Mutations in a nanobody directed at a bacterial glutaredoxin domain-containing protein

A loop tryptophan is the most distinctive residue of this site on a bacterial glutaredoxin domain-containing protein. All structures and effects on binding described here come from computation, and none is measured.

Target sequence: MTIDVYGATWCGDCRQAKNTLDKLGAAYTWHNIEEEEGAADRAVAISGQMHIPVVRYDDGSFQVEPSAVDIKNKLQELGLLAD

Starting nanobody: QVQLVESGGGLVQAGGSLRLSCAASGNLGRFNLYGWYRQTPGSQRELVATILMRRGKEAGNTNYVDSVKGRFTISGDNAKNTVYLQMSSLKPEDTAVYYCNLQTLRSSSRGYGDYWGQGTQVTVSS

Modelled complex:
């Protein structure tokens, strides 16, 4: 099970998404679009937009600029919430 | 503020070619996703092509709707803040108003900009 988070370190919404995943005990891979070659292109390919963060889940679904509630609900749907 | 000005439209015979330009001015960010869209009366705007432009870097990936693959090419010139749509093998069904769209991402707390041009008419006669 792999969750991918595309964003930038200066992005407040990106930090909030990472914090939410951390608090809920979900593992994810961070992709810095300013530093990782190809990451910005991949983020755009996923959502069709130049918006961050992009959170992509193992089932192929994605969220753009999700709220903490959006992330929690998706993790619950996928059975990924930690106890 | 960002402004987009399209140009290069006009009347052309089927099988012909046109090159559209979209010149951007104002405060562009580090990442700039340009898109060409087109619209006929009574229809929704249709995506035609996109290109990811990065300040001071080579252009990123391009993407095209299937109906224009092999006939249209999107490209950009970072020095001029301009993107182009080279249209070849034009068909009457390519007749539409073509719009430039820009989604610009700034490295600041202000986030995004999403901007549209006024459009340029392309008419392909049979």
């Amino acid at each position: 099970m792999t969750i991918d988070v595309y964003g930038a370190t200066w992005c407040g919404d990106c930090r909030q998404a990472k914090n939410t995943l951390d608090k809920l005990g979900a593992a994810y891979t961070w992709h810095n679009i300013e530093e990782e070659e190809g990451a910005a292109d991949r983020a755009v390919a996923i959502s069709g937009q130049m918006h961050i963060p992009v959170v992509r889940y193992d089932d192929g679904s994605f969220q753009v600029e999700p709220s903490a509630v959006d992330i929690k609900n998706k993790l619950q749907e996928l059975g990924l919430l930690a106890d | 503020q960002v402004q987009l000005v399209e140009s290069g439209g006009g009347l052309v015979q089927a099988g012909g070619s046109l090159r559209l330009s979209c010149a951007a001015s104002g405060n562009l960010g580090r990442f700039n996703l340009y898109g060409w869209y087109r619209q006929t009366p009574g229809s929704q705007r249709e995506l035609v092509a996109t290109i990811l432009m990065r300040r001071g870097k080579e252009a990123g990936n391009t993407n095209y709707v299937d109906s224009v693959k092999g006939r249209f090419t999107i490209s950009g010139d970072n020095a001029k803040n301009t993107v182009y749509l080279q249209m070849s093998s034009l068909k009457p069904e390519d007749t539409a108003v073509y719009y430039c769209n820009l989604q610009t991402l700034r490295s600041s707390s202000r986030g995004y900009g999403d901007y549209w041009g006024q459009g340029t008419q392309v008419t392909v006669s049979s």

Residues are numbered sequentially along each chain, without an antibody scheme. The target presents Trp10, Ile33, Glu34 and Gly48 to Ile52 on loops, and Ala40, Asp41 and Val44 on a helix. Every mutation is in the nanobody, and each variant is built on and compared with the current lead, initially the starting sequence.

F31Y+L52I is predicted to impair binding severely, and no reliable complex emerges. In the lead, Phe31 of CDR1 lies against the target's Ile33, Glu34, Ala40 and Met50, while Leu52 of CDR2 covers Ala40 and Asp41. An added hydroxyl in largely nonpolar surroundings or a branch nearer the backbone could be responsible, but the two cannot be separated.

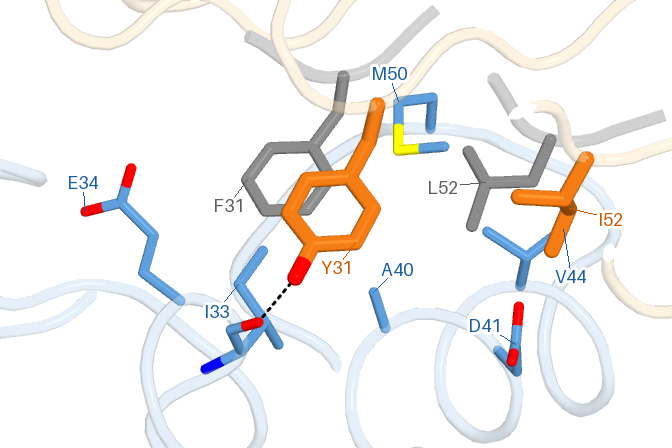
F31Y+L52I near target Ile33, Glu34, Ala40, Asp41 and Met50, with old side chains in gray, new ones in orange and target residues in blue. Here and below, any dashes link polar atoms that lie close in one sampled model; a bond that most other predictions lack is treated as absent in the text.

L33F is predicted to impair binding. Leu33 of CDR1 rests on the target's Val44, Gln49 and Met50, whereas phenylalanine gives up Gln49 and the nanobody shifts. Although its Tyr112 gains a hydrogen bond to target His51, the rigid ring seems a poorer match for this space.

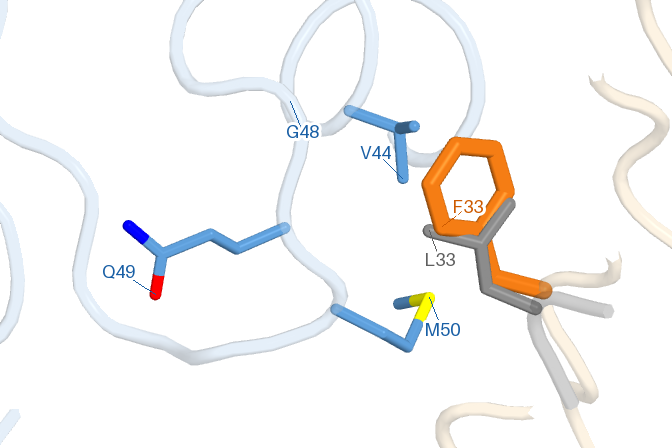
L33F beside target Val44, Gln49 and Met50.

Predicted binding weakens with L105I. Leu105 of CDR3 contacts the target's Trp10, Met50 and Ile52, and isoleucine keeps these and adds His51. However, the nanobody's Ser107 comes away from Trp10, suggesting that the altered branching disturbs how the loop sits.

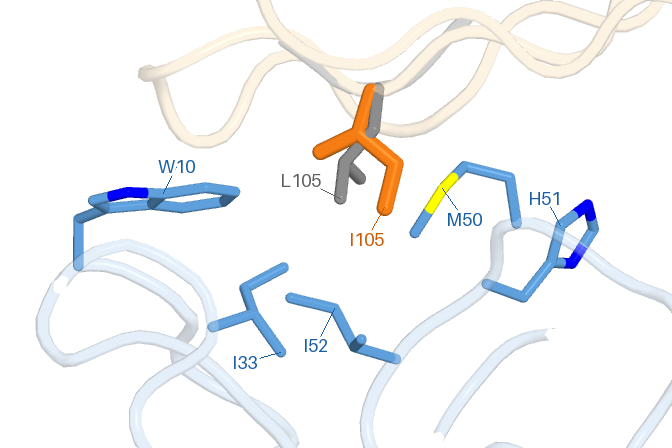
L105I among target Trp10, Met50, His51 and Ile52.

For L33V, the prediction is a large impairment of binding, with no dependable docking. Valine is still hydrophobic but is probably too short to span the target's Val44, Gln49 and Met50 as leucine does.

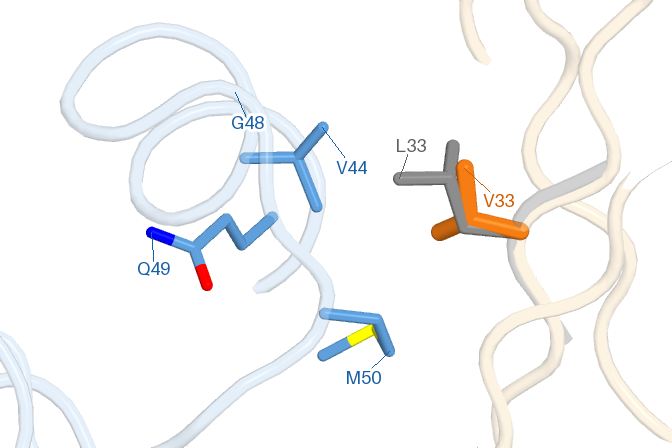
L33V by target Val44, Gln49 and Met50, with the variant superimposed on the lead's pose.

Q103T is predicted to impair binding greatly, leaving the nanobody's placement uncertain. Gln103 of CDR3 lies along target Gln49 and hydrogen-bonds to the backbone of Met50. Threonine can also form hydrogen bonds, but likely lacks the reach for this one.

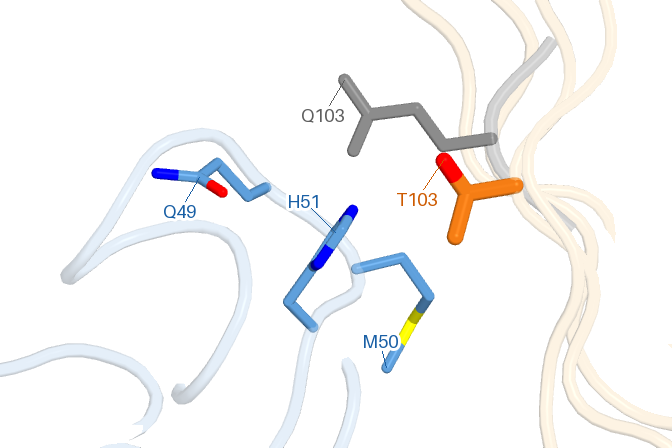
Q103T opposite target Gln49, Met50 and His51.

With R30Y+Q103H, modelled binding is badly impaired and no trustworthy complex results. The pair removes both the salt bridge from Arg30 of CDR1 to target Glu34 and the glutamine that bonds to the target's Met50 backbone. Neither ring can be blamed individually.

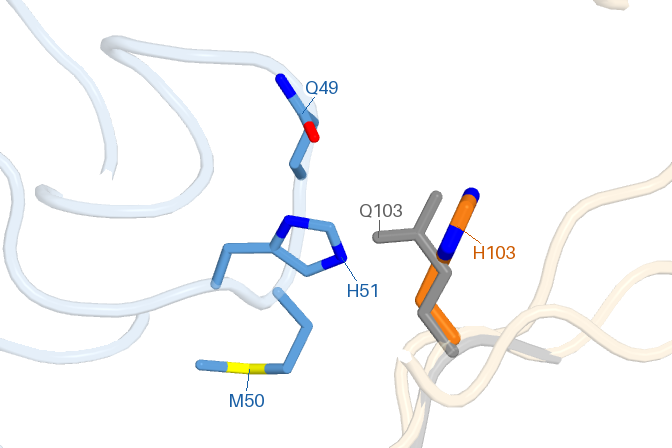
Q103H near target Gln49, Met50 and His51, with the variant overlaid on the lead's pose.

S107R+S108G is predicted to improve binding, and the variant becomes the current lead. Arg107 of CDR3 keeps the serine's contact with target Trp10 and adds a salt bridge to Glu34. Arginine suits such a spot, since its long side chain can lie against an indole while its charged tip meets a carboxylate. Position 108 only grazes Trp10 before and after. The salt bridge is the likelier source of the gain, though glycine may help the loop bend.

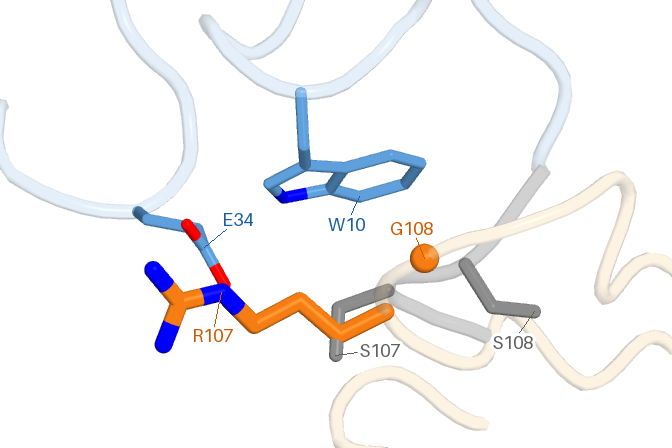
S107R+S108G next to target Trp10 and Glu34.

L33M brings a steep predicted loss of binding. Methionine retains the target's Val44 and Gln49 but misses Met50. Its flexible, unbranched chain apparently cannot reproduce the packing of leucine's forked end.

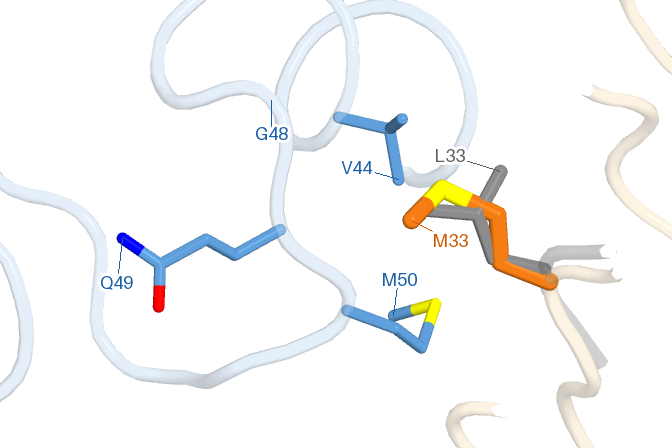
L33M with target Val44, Gln49 and Met50.

F31I is predicted to impair binding. Isoleucine touches the same target residues as phenylalanine, namely Ile33, Glu34, Ala40 and Met50, so the contacts alone do not explain the result. A broad aromatic face may fill the space more completely.

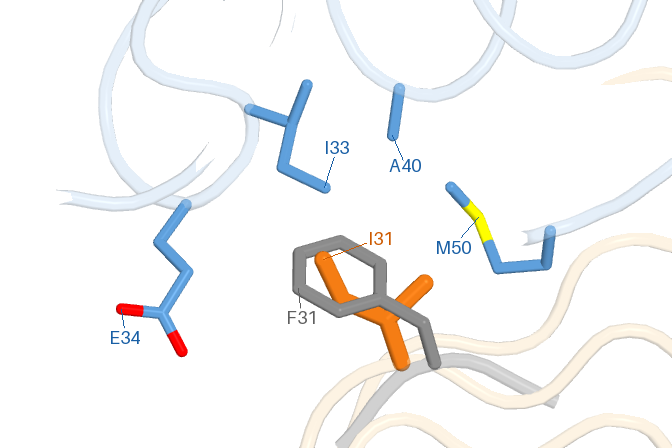
F31I against target Ile33, Glu34, Ala40 and Met50.

Binding is expected to be impaired by L52M. The side chain leaves the target's Ala40 and Asp41 for Val44 and Met50, and the backbone hydrogen bond between framework Asn61 and target Asp41 disappears. Leucine may help seat this edge of the nanobody on the helix.

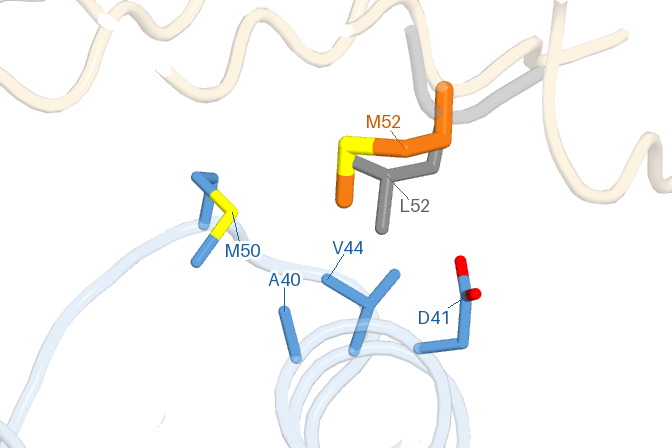
L52M near target Ala40, Asp41, Val44 and Met50.

R30M+R106W is predicted to impair binding. Met30 loses the salt bridge to target Glu34 and finds no stable partner. In CDR3, where Arg106 only brushed Trp10, tryptophan spreads over the target's Trp10, Ile33, Ala40, Val44, Met50 and Ile52. The nanobody moves, gaining among other contacts a salt bridge from its Arg54 to Asp41, but its Phe31 leaves Ile33 and Glu34 and its Leu52 leaves Ala40. The new packing seems to come at the expense of the old.

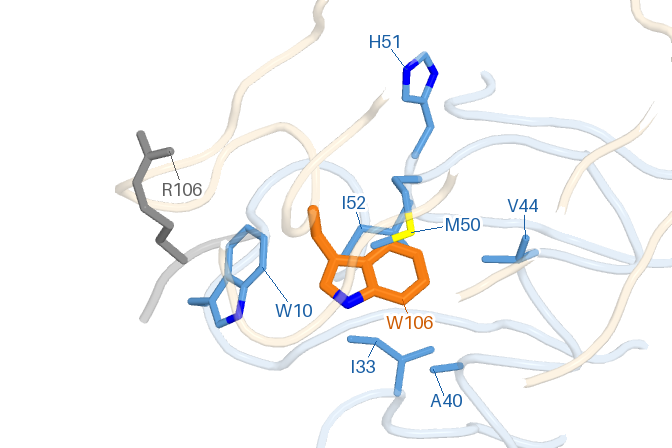
R106W among target Trp10, Ile33, Val44, Met50 and Ile52, with the previous binder superimposed on the new pose.

R106I+Y112W also lowers predicted binding. Position 106 stays at the fringe of target Trp10. Tyr112 of CDR3 lies against the target's His51 and, in this lead, hydrogen-bonds to the backbone of Ile52, whereas tryptophan keeps only the packing. Losing the hydroxyl is a plausible cause, although it is not tested alone.

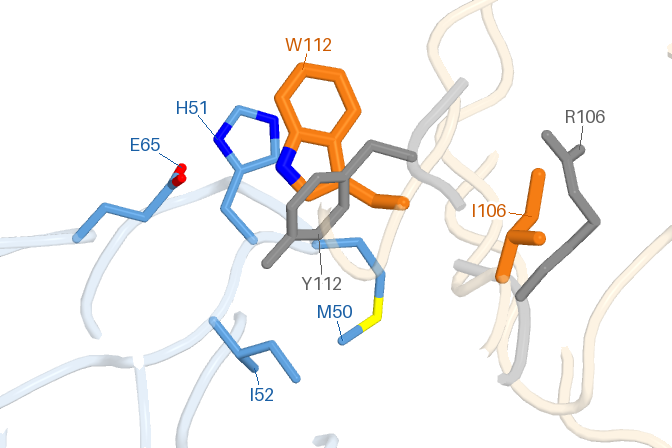
R106I+Y112W, shown with target Met50, His51, Ile52 and Glu65.

L105F+R106I is predicted to impair binding sharply and gives no credible docked structure. Phenylalanine may be too bulky for leucine's place among the target's Trp10, Met50 and Ile52, though a contribution from the peripheral Ile106 cannot be excluded.

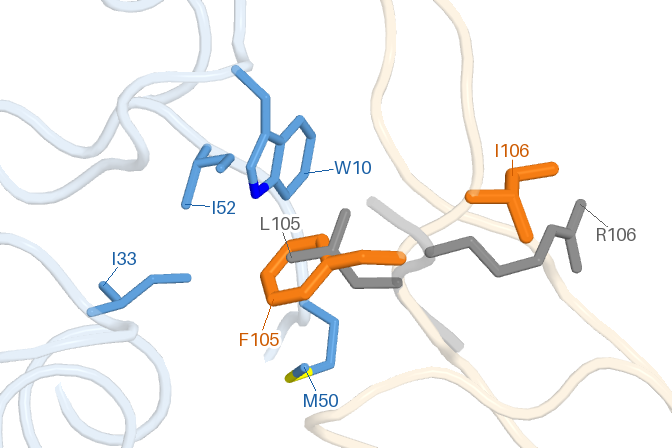
L105F+R106I near target Trp10, Ile33, Met50 and Ile52.

A major impairment of binding is predicted for L33R+Y112S. Arg33 keeps the target's Gln49 and Met50 and hydrogen-bonds to the Gly48 backbone, but abandons Val44. Ser112 still touches target His51 and bonds to the backbone of Met50 instead of Ile52. These polar contacts apparently do not compensate for removing a leucine and an aromatic ring.

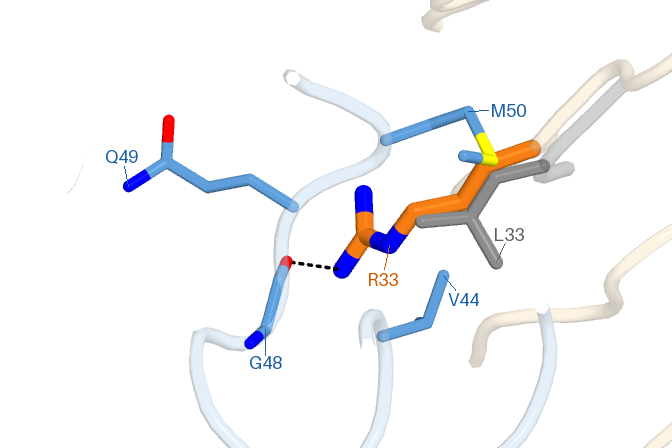
L33R beside target Val44, Gly48, Gln49 and Met50.

L52H is predicted to impair binding markedly. Histidine keeps the target's Ala40 and Asp41, reaches Met50 and hydrogen-bonds to Asp41, which also gains a salt bridge from the nanobody's Arg54. Yet framework Asn61 loses both its packing and its backbone hydrogen bond with Asp41. Methionine at position 52 breaks the same bond, which suggests that it matters more than these additions.

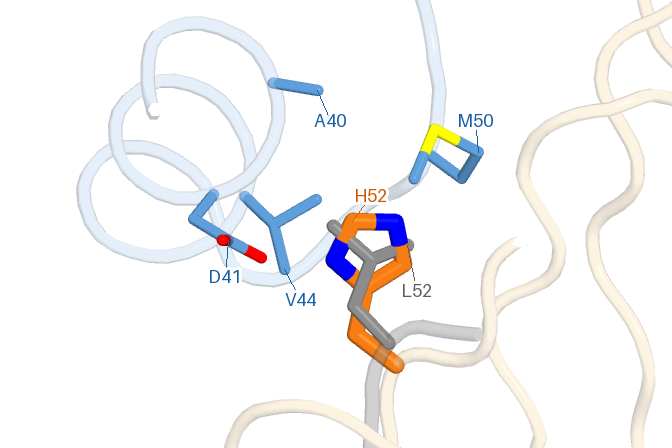
L52H by target Ala40, Asp41, Val44 and Met50.

Under L33I+R107L, predicted binding falls greatly and the complex cannot be placed reliably. Leucine at 107 cannot form the salt bridge to target Glu34, and isoleucine at 33 changes the shape presented to Val44, Gln49 and Met50. Either or both may be at fault.

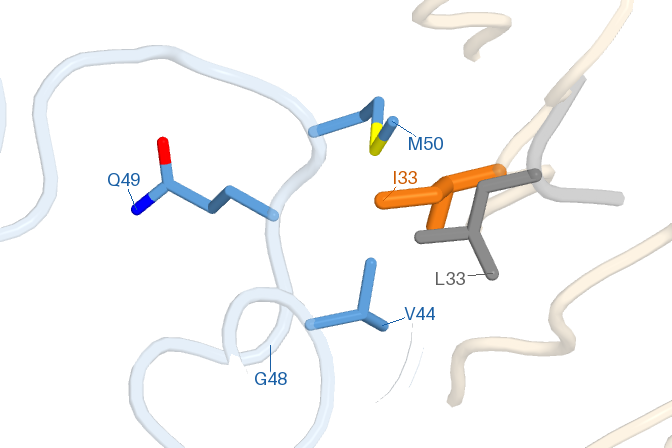
L33I near target Val44, Gln49 and Met50, with Gly48 alongside.

Q103Y is predicted to impair binding heavily, again without a dependable pose. Tyrosine is larger and stiffer than glutamine and probably cannot reproduce its hydrogen bond to the target's Met50 backbone. Together with the threonine result, this points to a need for a particular reach and geometry.

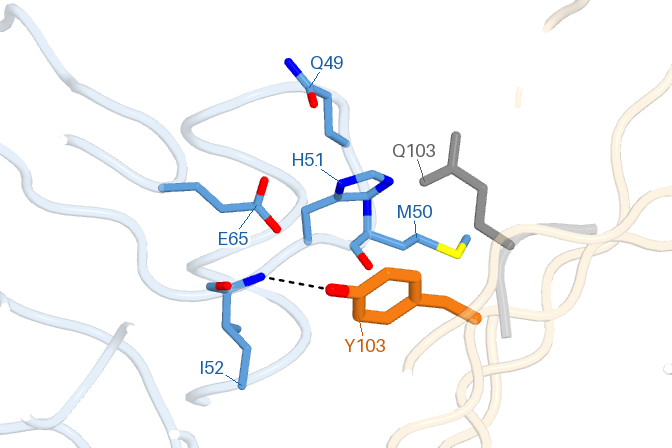
Q103Y facing target Gln49, Met50, His51 and Ile52.

For R30I, the prediction is improved binding, and this variant is carried forward as the current lead. Isoleucine trades the salt bridge to target Glu34 for packing against that residue. The nanobody's Arg54 now also lies against Glu34, and its Tyr112 hydrogen-bonds to target His51. With Arg107 already paired to Glu34, a second charge at position 30 may be dispensable. The benefit may depend on shape, since methionine here, tested alongside R106W, makes no lasting contact.

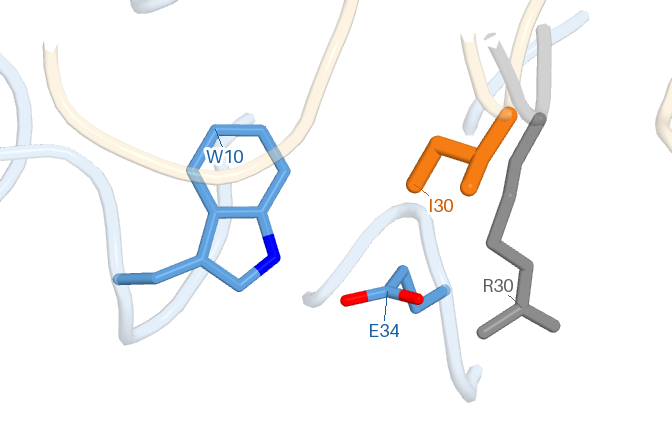
R30I close to target Trp10 and Glu34.

L105Y is predicted to impair binding considerably. Tyrosine keeps the target's Trp10, Met50 and Ile52, extends to Ile33 and Glu34, and hydrogen-bonds to Trp10 and Glu34, while the nanobody's Tyr112 regains its bond to the Ile52 backbone. However, Ile30 and Arg54 of the nanobody both lose hold of Glu34. The longer ring appears to displace neighboring contacts worth more than its own.

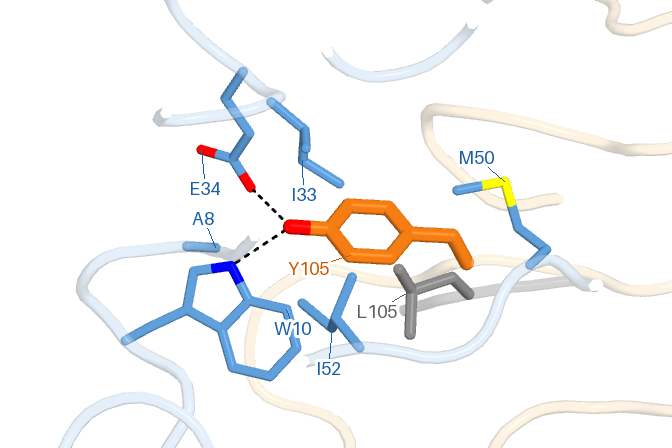
L105Y among target Trp10, Ile33, Glu34, Met50 and Ile52.

The best design overall carries R30I+S107R+S108G. It is predicted to bind much better than the starting nanobody, and its interface is modelled with confidence.

Final sequence: QVQLVESGGGLVQAGGSLRLSCAASGNLGIFNLYGWYRQTPGSQRELVATILMRRGKEAGNTNYVDSVKGRFTISGDNAKNTVYLQMSSLKPEDTAVYYCNLQTLRRGSRGYGDYWGQGTQVTVSS

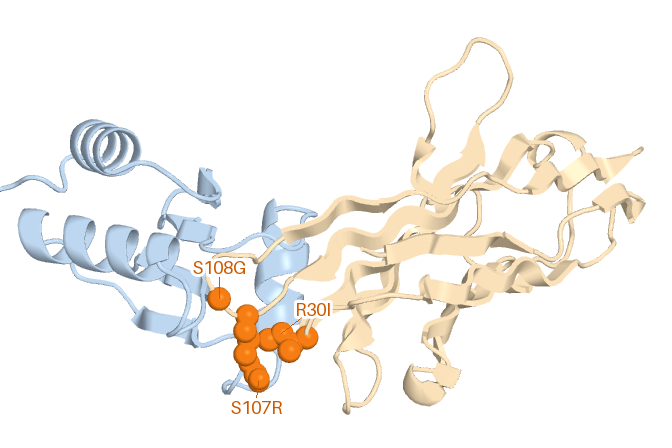
The final complex, with the target in pale blue, the nanobody in pale orange and the side chains changed from the start as orange spheres.

The predictions favor a binder that surrounds the target's Met50 with closely fitted hydrophobic side chains: phenylalanine at 31, toward Ile33 and Ala40, leucine at 33, toward Val44 and Gln49, and leucine at 105, toward Trp10 and Ile52. They favor glutamine at 103 for the hydrogen bond to the Met50 backbone, and leucine at 52, which leaves the nanobody's Asn61 bonded to target Asp41. Tyrosine at 112 is preferred against target His51, though its replacements are only tested in pairs. The predicted gains lie around target Glu34 and Trp10, with arginine at 107, accompanied by glycine at 108, supplying the charge and isoleucine at 30 supplying packing. The models argue against even conservative changes to the three leucines, against shorter or aromatic residues at 103, and against bulky or polar additions that make new contacts by displacing established ones.